Antibody side-chain chemistry against a Bradyrhizobium nucleotidyltransferase

This site asks a binder to cover exposed aromatic and aliphatic side chains while accommodating the charges and backbone polar groups around them. The target is a predicted nucleotidyltransferase from Bradyrhizobium, and the binder is an antibody Fv, numbered sequentially along each chain. All structures and outcomes here come from computational prediction of the interface, not from measurement.

Target: MIDGELAQQLADWAEATNAVAALWLFGSRANGTARADSDHDLALELRPKIKDHDWAFGDFICEGDDWKVQLRDIVRTDVSLVGFRDDLPGKFDPRVDGICLWRREKGTD

Starting Fv: VH: QVQLQQWGAGLLKPSETLSLTCAVYGGSFKYTDWSWIRQPPGKGLEWIGEINPEGETNYNPSLKSRVTISVDTSKNQFSLKLSSVTAADTAVYYCARMPPMAVPSFYDNWGQGTLVTVSS VL: DVVMTQSPLSLPVTPGEPASISCRSSQSRWKRKRYGYLDWYLQKPGQSPQLLIYLNSIRASGVPDRFSGSGSGTDFTLKISRVEAEDVGVYYCMQDDQNSATFGQGTKVEIK

Folding the sequences together gives this model.
Amino acid sequence: MIDGELAQQLADWAEATNAVAALWLFGSRANGTARADSDHDLALELRPKIKDHDWAFGDFICEGDDWKVQLRDIVRTDVSLVGFRDDLPGKFDPRVDGICLWRREKGTD
Amino acid sequence: QVQLQQWGAGLLKPSETLSLTCAVYGGSFKYTDWSWIRQPPGKGLEWIGEINPEGETNYNPSLKSRVTISVDTSKNQFSLKLSSVTAADTAVYYCARMPPMAVPSFYDNWGQGTLVTVSS
Amino acid sequence: DVVMTQSPLSLPVTPGEPASISCRSSQSRWKRKRYGYLDWYLQKPGQSPQLLIYLNSIRASGVPDRFSGSGSGTDFTLKISRVEAEDVGVYYCMQDDQNSATFGQGTKVEIK
């Protein structure tokens, strides 16, 4: 369960993080089985590559540990952070039974 | 940053079971894929298998009947067992991880390697 | 099964000169998850393999810009614009198809 102040802080973080197209909650907190001390399972839908430059995945690989710390400071639990792209098939899809917390508006720089 | 530390017995007799453990420090254990890869002396890298966050395994078909990979999430460790070893199983064994991505990926961190020698 | 074929298998080089290694996948055209993505690893003498290039062309953290990767489909190339003595070792390509990972045979780069 994500309260309104927490949701806004997460949205502000995602908007400031240029690589993120959408922020998703999944796992136990999304399916209603979480304990109070359960971690937050967060997934970053990353923005598509520009031509042959996969800049958003590059940012996730380089900055992901820092982003996890920033998100942990917001949610006040451990965070498990997963990256994915809408246009690439994956090992699993965090959006199945997940909750979209924020999505970048199209045309926004 | 993420560190992988591995250990296990380095000298085996034929028919014994190889058993190696890999501990993960400084990174998330969840939503990452963990693999074992081996390298016979003077030869190339051979993928043994992997375990995913849900505990599902995939094994190299040539080794599948003898391989077990498992996790202990309470210790942030995963392990390899390879049964019925022969001299052909002599190799340096590496653990390795893929970053927490939901797409086909790559090994961004490797353990230090463990030489396992199977006597003839 | 996928086979990754590297060429050459042995590459003696003179420092300061360019080097090129190719990798070819035996299967890709009709696989459902055929992205054409390939990774390169360098194993320096006495060390574990380390990631060099991922997703065909993205350099891993700390990798010098003299290394570049290119290619798509089944044909991929790693280039070193000016080889340095620290670049010696065995270079491996690798492709992950979600059910398994397959390494090339390795290309040993050594100083002439």
């Amino acid at each position: 369960m994500i309260d309104g102040e927490l949701a806004q802080q997460l949205a502000d973080w995602a908007e400031a993080t240029n690589a993120v197209a959408a922020l998703w909650l999944f796992g136990s907190r999304a399916n209603g089985t979480a304990r109070a001390d359960s971690d937050h399972d967060l997934a970053l839908e990353l923005r598509p590559k520009i031509k042959d430059h996969d800049w958003a995945f590059g940012d996730f690989i380089c900055e992901g540990d820092d982003w996890k710390v920033q998100l942990r400071d917001i949610v006040r639990t451990d965070v498990s952070l997963v990256g994915f792209r809408d246009d690439l098939p994956g090992k699993f899809d965090p959006r199945v039974d997940g909750i979209c917390l924020w999505r970048r508006e199209k045309g926004t720089d | 940053q993420v560190q992988l530390q591995q250990w296990g017995a380095g000298l085996l007799k034929p028919s014994e079971t190889l058993s190696l453990t890999c501990a993960v420090y400084g990174g998330s254990f969840k939503y990452t894929d963990w693999s074992w890869i081996r390298q016979p002396p003077g030869k190339g890298l051979e993928w043994i298998g992997e375990i995913n966050p849900e505990g599902e395994t995939n094994y190299n078909p040539s080794l599948k009947s003898r391989v077990t990979i498992s996790v202990d999430t309470s210790k942030n460790q995963f392990s390899l067992k390879l049964s019925s070893v022969t001299a052909a199983d002599t190799a340096v064994y590496y653990c390795a991880r893929m970053p927490p991505m939901a797409v086909p990926s790559f090994y961004d961190n490797w353990g230090q390697g463990t030489l396992v020698t199977v006597s003839s | 099964d996928v086979v990754m074929t590297q060429s050459p298998l042995s590459l003696p080089v003179t420092p300061g000169e360019p080097a090129s290694i190719s990798c070819r996948s035996s299967q890709s055209r009709w696989k459902r998850k055929r992205y054409g993505y390939l990774d390169w690893y360098l194993q320096k003498p006495g060390q574990s393999p380390q990631l060099l290039i991922y997703l065909n062309s993205i350099r891993a953290s700390g990798v010098p810009d003299r290394f570049s990767g290119s290619g798509s489909g089944t044909d991929f190339t790693l280039k070193i614009s000016r080889v340095e003595a620290e670049d010696v070792g065995v270079y491996y390509c690798m492709q992950d198809d979600q059910n398994s990972a397959t390494f090339g045979q390795g290309t040993k780069v050594e100083i002439k």

Each mutant is compared with the parent sequence, meaning the best design so far.

Mutant 1. Heavy-chain G27→Y with light-chain Y35→P and S57→G is predicted to impair binding. In the parent, Y35 in CDR-L1 lies against target L88 and P89 and hydrogen-bonds to the P89 backbone, while the other positions only graze the target. Proline lacks tyrosine's reach and hydroxyl, a plausible cost, but the mutant's placement is too uncertain to confirm it.

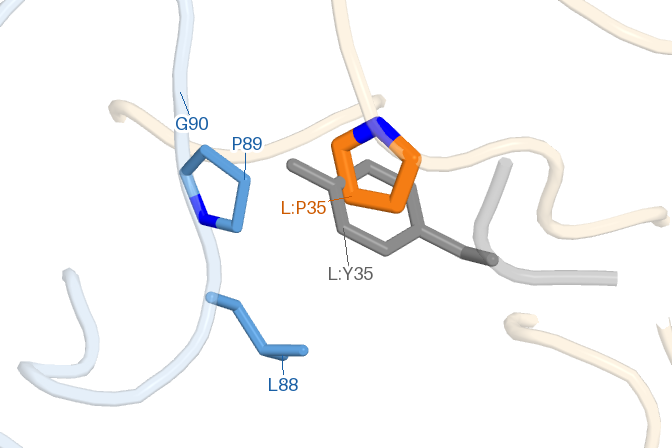
Light-chain Y35→P near target L88, P89 and G90, with the old side chain gray, the new one orange and target residues blue. Throughout, dashed lines are the polar contacts of just the one model drawn; the text follows the consensus of the predictions, so the two can differ.

Mutant 2. Combining heavy-chain P99→K and light-chain I58→L is predicted to impair binding. P99 in CDR-H3 originally touches target I61, and I58 in CDR-L2 touches target D54. No reliable complex emerges, though a charge beside a hydrophobic helix face looks more disruptive than exchanging leucine isomers.

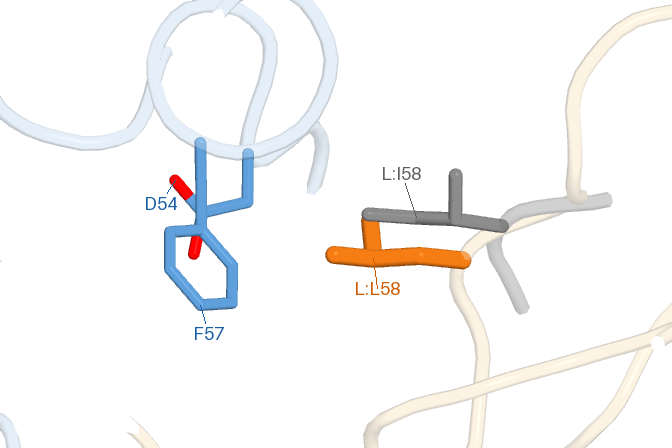
Light-chain I58→L beside target D54 and F57.

Mutant 3. Heavy-chain P100→G and A102→P, plus light-chain Y35→N, are predicted to impair binding. The parent's P100 and A102 pair with the backbone of target G83, and A102 also with that of target K91. Glycine adds flexibility, proline removes a backbone NH, and asparagine gives up the Y35 ring. Any could matter, since the new arrangement is unresolved.

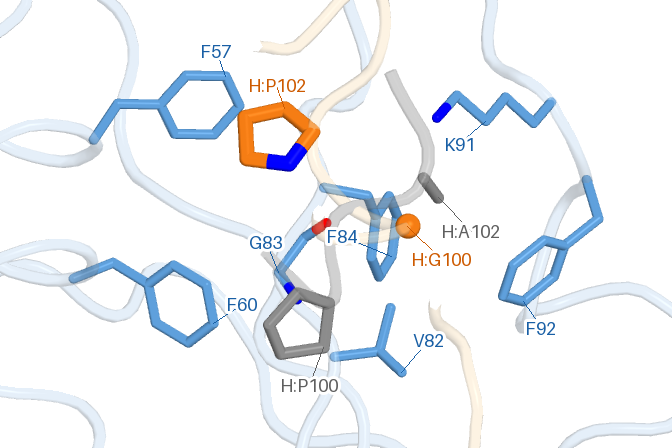
Heavy-chain A102→P and P100→G, laid onto the parent's pose, near target G83, K91 and F92.

Mutant 4. With heavy-chain S28→I, P100→N and A102→Y, the prediction is impaired binding. S28 is peripheral, but A102 sits against target F92 amid that backbone pairing. Tyrosine may be too bulky there, although no trustworthy pose is available to check.

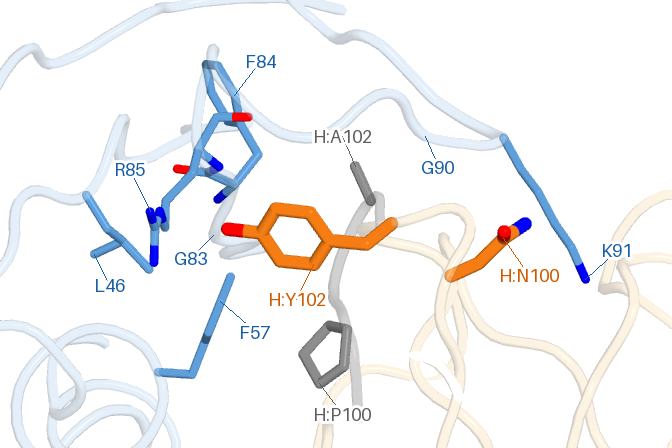
Heavy-chain A102→Y and P100→N near target G83, F84 and K91.

Mutant 5. Heavy-chain Y31→K and V103→R with light-chain Y35→I are predicted to impair binding. Y31 in CDR-H1 normally nestles among target F26, S80, V82 and F92 and hydrogen-bonds to target D41, while V103 meets target F57 and L88. The mutant cannot be placed reliably, perhaps because it brings charges to largely hydrophobic surfaces and also loses the Y35 ring.

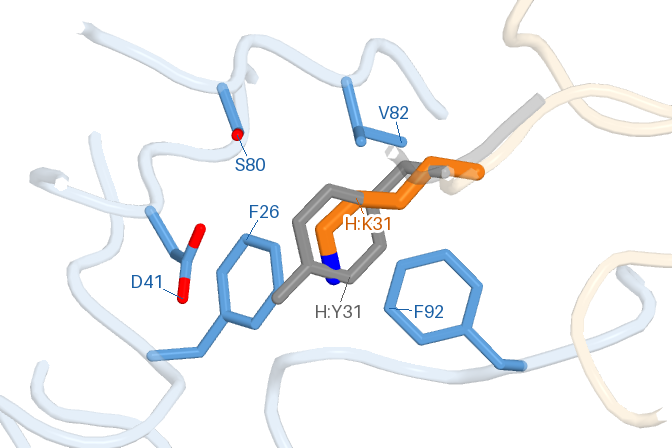
Heavy-chain Y31→K among target F26, D41, S80, V82 and F92.

Mutant 6. The pair heavy-chain P100→Y and light-chain Y37→F is predicted to impair binding. The first puts a large ring where the parent pairs with target G83, and the second removes a hydroxyl from a residue touching target L88. Without a dependable complex, their effects cannot be separated.

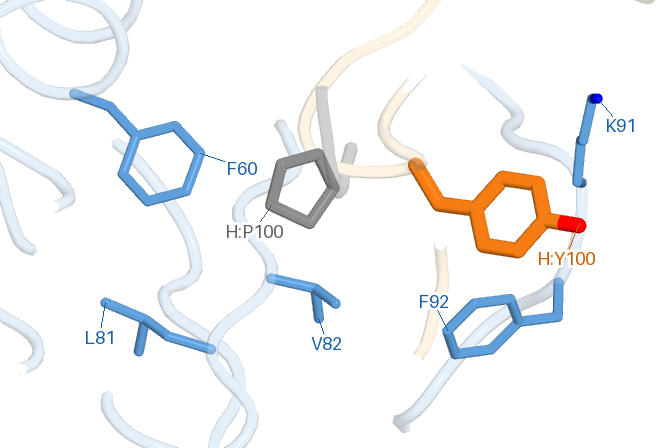
Heavy-chain P100→Y near target F60, L81 and V82.

Mutant 7. Heavy-chain D33→P and P100→D with light-chain N56→D leave predicted binding about unchanged. D100 keeps the backbone bond to target G83, so that bond does not require proline. The D33 salt bridge to target K91 disappears, and position 56 makes no lasting contact either way. The bridge may be dispensable, or other changes may offset it. The starting sequence remains the parent.

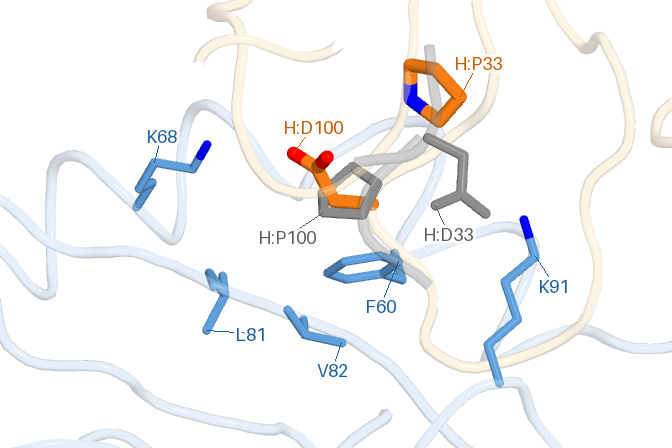
Heavy-chain P100→D and D33→P with target F60, V82 and K91.

Mutant 8. Heavy-chain Y31→K alongside light-chain L55→Y is predicted to impair binding. L55 originally rests against target F57, where tyrosine might crowd. Lysine could pair with target D41 but cannot reproduce the Y31 ring's packing. Both K31 mutants lack a reliable pose, though neither tests that replacement alone.

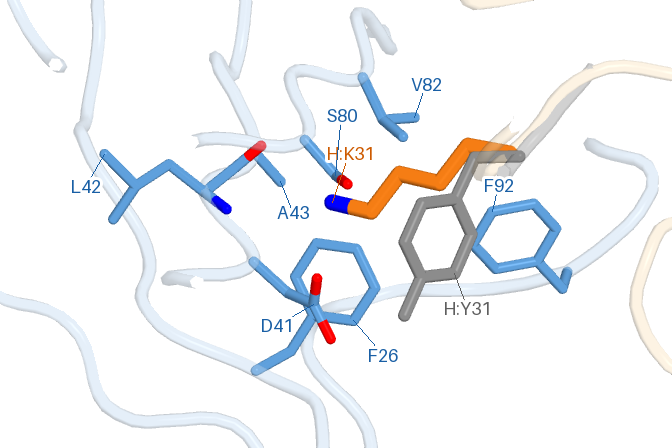
Heavy-chain Y31→K, laid onto the parent's pose, near target F26, D41, V82 and F92.

Mutant 9. Heavy-chain M101→L and V103→N are predicted to improve binding greatly. L101 retains methionine's contacts with target F57 and F60, trading I61 for G83. N103 still touches target L88, adds F84, and hydrogen-bonds to the backbone of R85, L88 and P89. Its amide can satisfy polar loop groups as valine's side chain cannot, which probably contributes. Both replacements are carried forward.

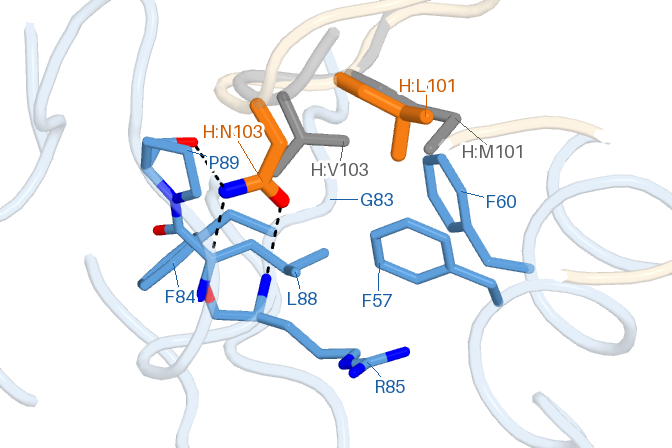
Heavy-chain V103→N and M101→L with target F57, F60, F84, R85, L88 and P89.

Mutant 10. Adding heavy-chain P104→L and D108→L and light-chain K33→N is predicted to improve binding. P104 only skimmed the target's P89–K91 loop, whereas L104 reaches target F57. L108 settles against target I61, which aspartate hardly touched. N33, like the lysine before it, makes no steady contact. Better coverage of the hydrophobic helix face is the likely explanation, and all three enter the parent sequence.

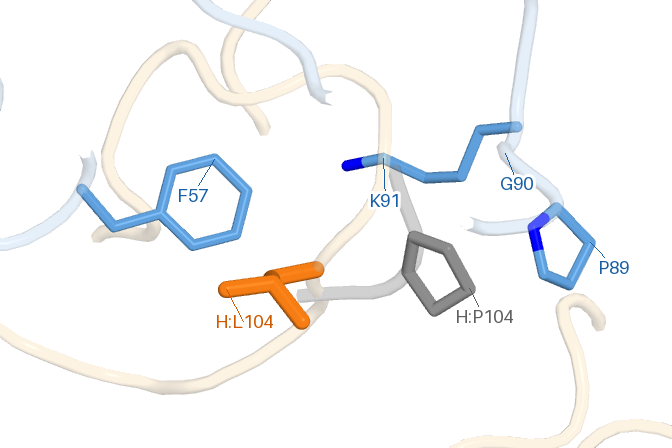
Heavy-chain P104→L with target F57, P89, G90 and K91.

Mutant 11. Heavy-chain S28→T, L101→F and A102→P are predicted to impair binding severely. T28 gains a hydrogen bond to the target L81 backbone, and F101 reaches target L46 and F84 but leaves I61. P102 touches more of the target than alanine did, yet loses the backbone bond to target G83, as expected without an NH. Extra packing may not compensate for disrupted backbone pairing.

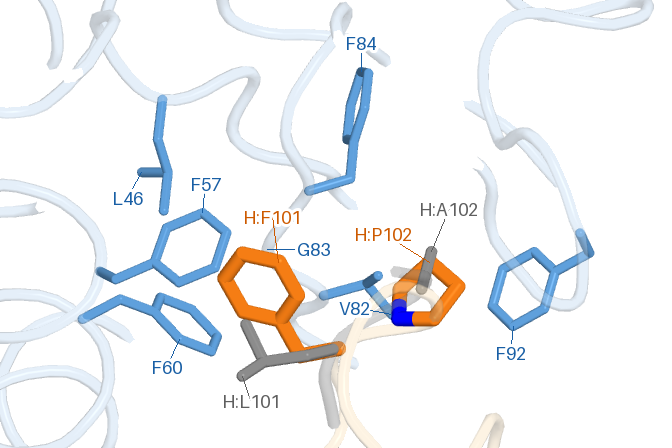
Heavy-chain L101→F and A102→P among target L46, F57, F60, G83, F84 and F92.

Mutant 12. For heavy-chain D33→L and L104→I with light-chain Y37→N, the prediction is sharply impaired binding. I104 still meets target F57, but L33 cannot form the salt bridge to target K91, and N37 loses tyrosine's hydrogen bond to the target P89 backbone. Neighboring light-chain Y35 also leaves target L88. Since mutant 7 tolerated losing the bridge, shortening residue 37 is a reasonable suspect.

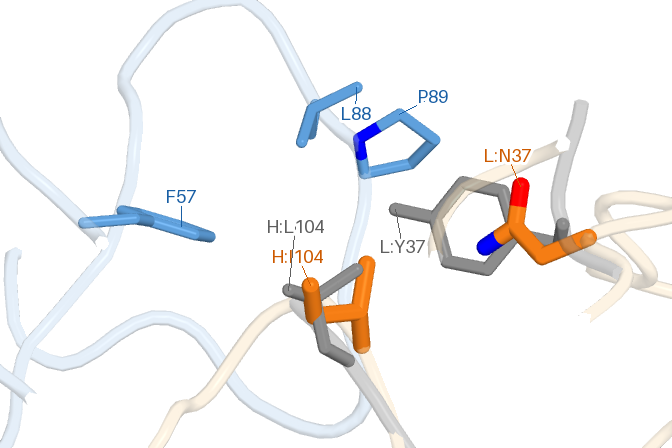
Heavy-chain L104→I and light-chain Y37→N near target F57, L88 and P89.

Mutant 13. Light-chain Y37→F, S57→T and I58→N are predicted to improve binding. F37 exchanges the hydrogen bond for ring contact with target P89, suggesting the hydroxyl is expendable in this parent. T57 just brushes target D52. Where isoleucine merely touched target D54, N58 hydrogen-bonds to its side chain and backbone, a better chemical match for an acidic edge. All three are kept.

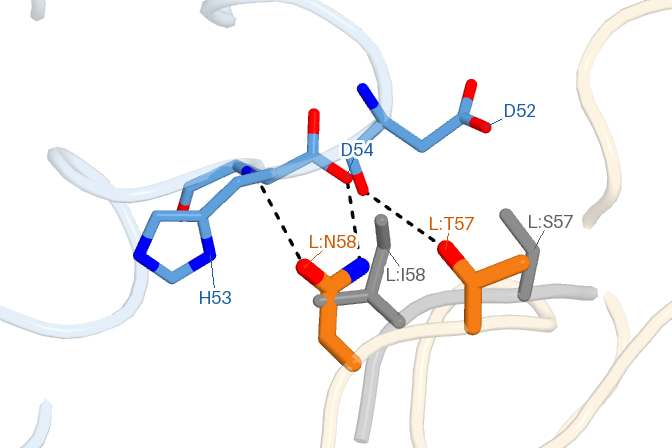
Light-chain I58→N and S57→T beside target D52, H53 and D54.

Mutant 14. Heavy-chain N103→D and S105→T with light-chain N58→I are predicted to impair binding heavily. D103 keeps the hydrogen bond to target R85 but loses those to L88 and P89, plausibly because a carboxylate cannot donate to backbone carbonyls. I58 gives up the bonds to target D54. T105 makes firmer contact with target K91 than serine did, evidently too little to compensate.

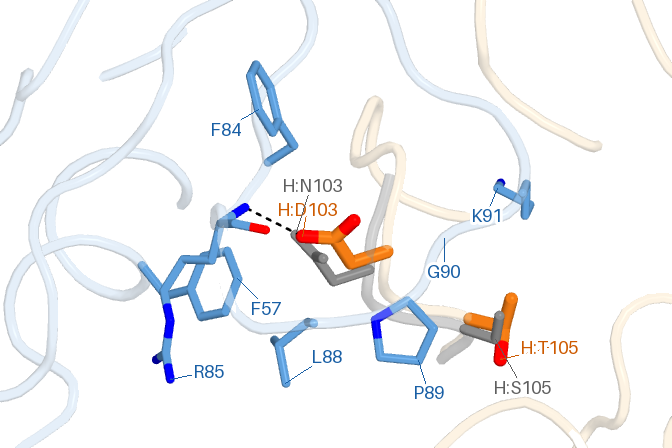
Heavy-chain N103→D and S105→T along target R85, L88, P89 and K91.

Mutant 15. Heavy-chain N103→T with light-chain Y54→F is predicted to impair binding substantially. T103 still touches target F57, F84 and L88 but loses asparagine's hydrogen bonds to the loop, perhaps for lack of reach. In the light-chain framework, F54 shifts from target I61 to F57 and loses tyrosine's bond to the target G58 backbone. Either polar loss could contribute.

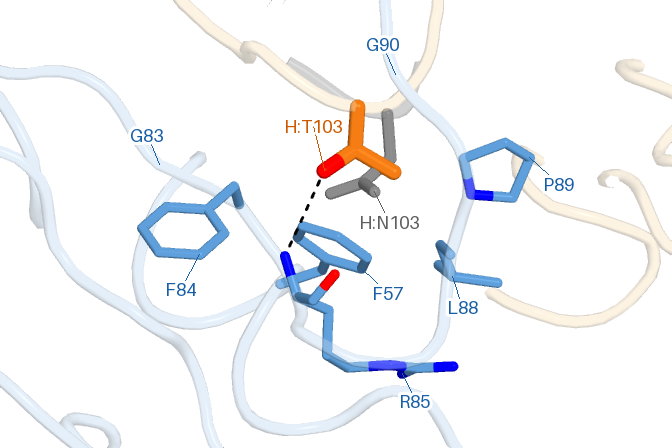
Heavy-chain N103→T near target F84, R85, L88 and P89.

The best design overall is mutant 13, predicted to bind far better than the start, with a confidently modelled interface. It carries heavy-chain M101→L, V103→N, P104→L and D108→L, and light-chain K33→N, Y37→F, S57→T and I58→N.

Final Fv: VH: QVQLQQWGAGLLKPSETLSLTCAVYGGSFKYTDWSWIRQPPGKGLEWIGEINPEGETNYNPSLKSRVTISVDTSKNQFSLKLSSVTAADTAVYYCARMPPLANLSFYLNWGQGTLVTVSS VL: DVVMTQSPLSLPVTPGEPASISCRSSQSRWKRNRYGFLDWYLQKPGQSPQLLIYLNTNRASGVPDRFSGSGSGTDFTLKISRVEAEDVGVYYCMQDDQNSATFGQGTKVEIK

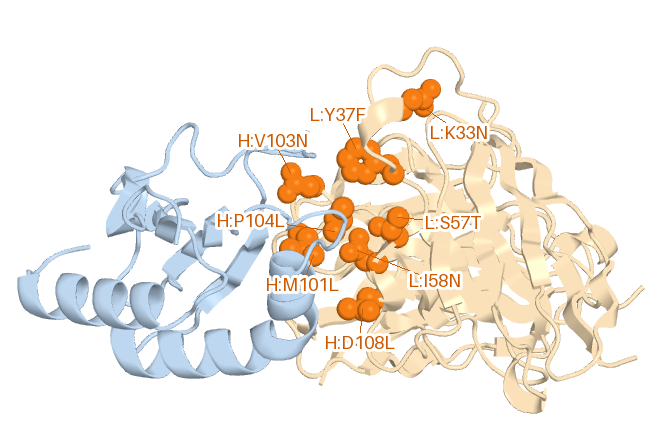
The final complex, with the target pale blue, the binder pale orange and side chains that differ from the start as orange spheres.

Although no replacement was tested alone, the predictions favor aliphatic coverage of target F57, F60 and I61, supplied by leucines at heavy-chain 101, 104 and 108 and light-chain 55. They favor a small residue with a free backbone NH at heavy-chain 102 to pair with target G83. Asparagine suits heavy-chain 103, facing the target R85–P89 backbone, and light-chain 58, facing target D54. Tyrosines are worth keeping at heavy-chain 31 and light-chain 35 and 54, along with an aromatic ring at light-chain 37. Heavy-chain K30 and D33 complement target D39/D41 and K91, respectively, though the latter bridge may be optional. The predictions disfavor positive charges on the hydrophobic patches, proline or bulk at heavy-chain 102, and side chains at heavy-chain 103 that cannot reproduce the amide's hydrogen bonds.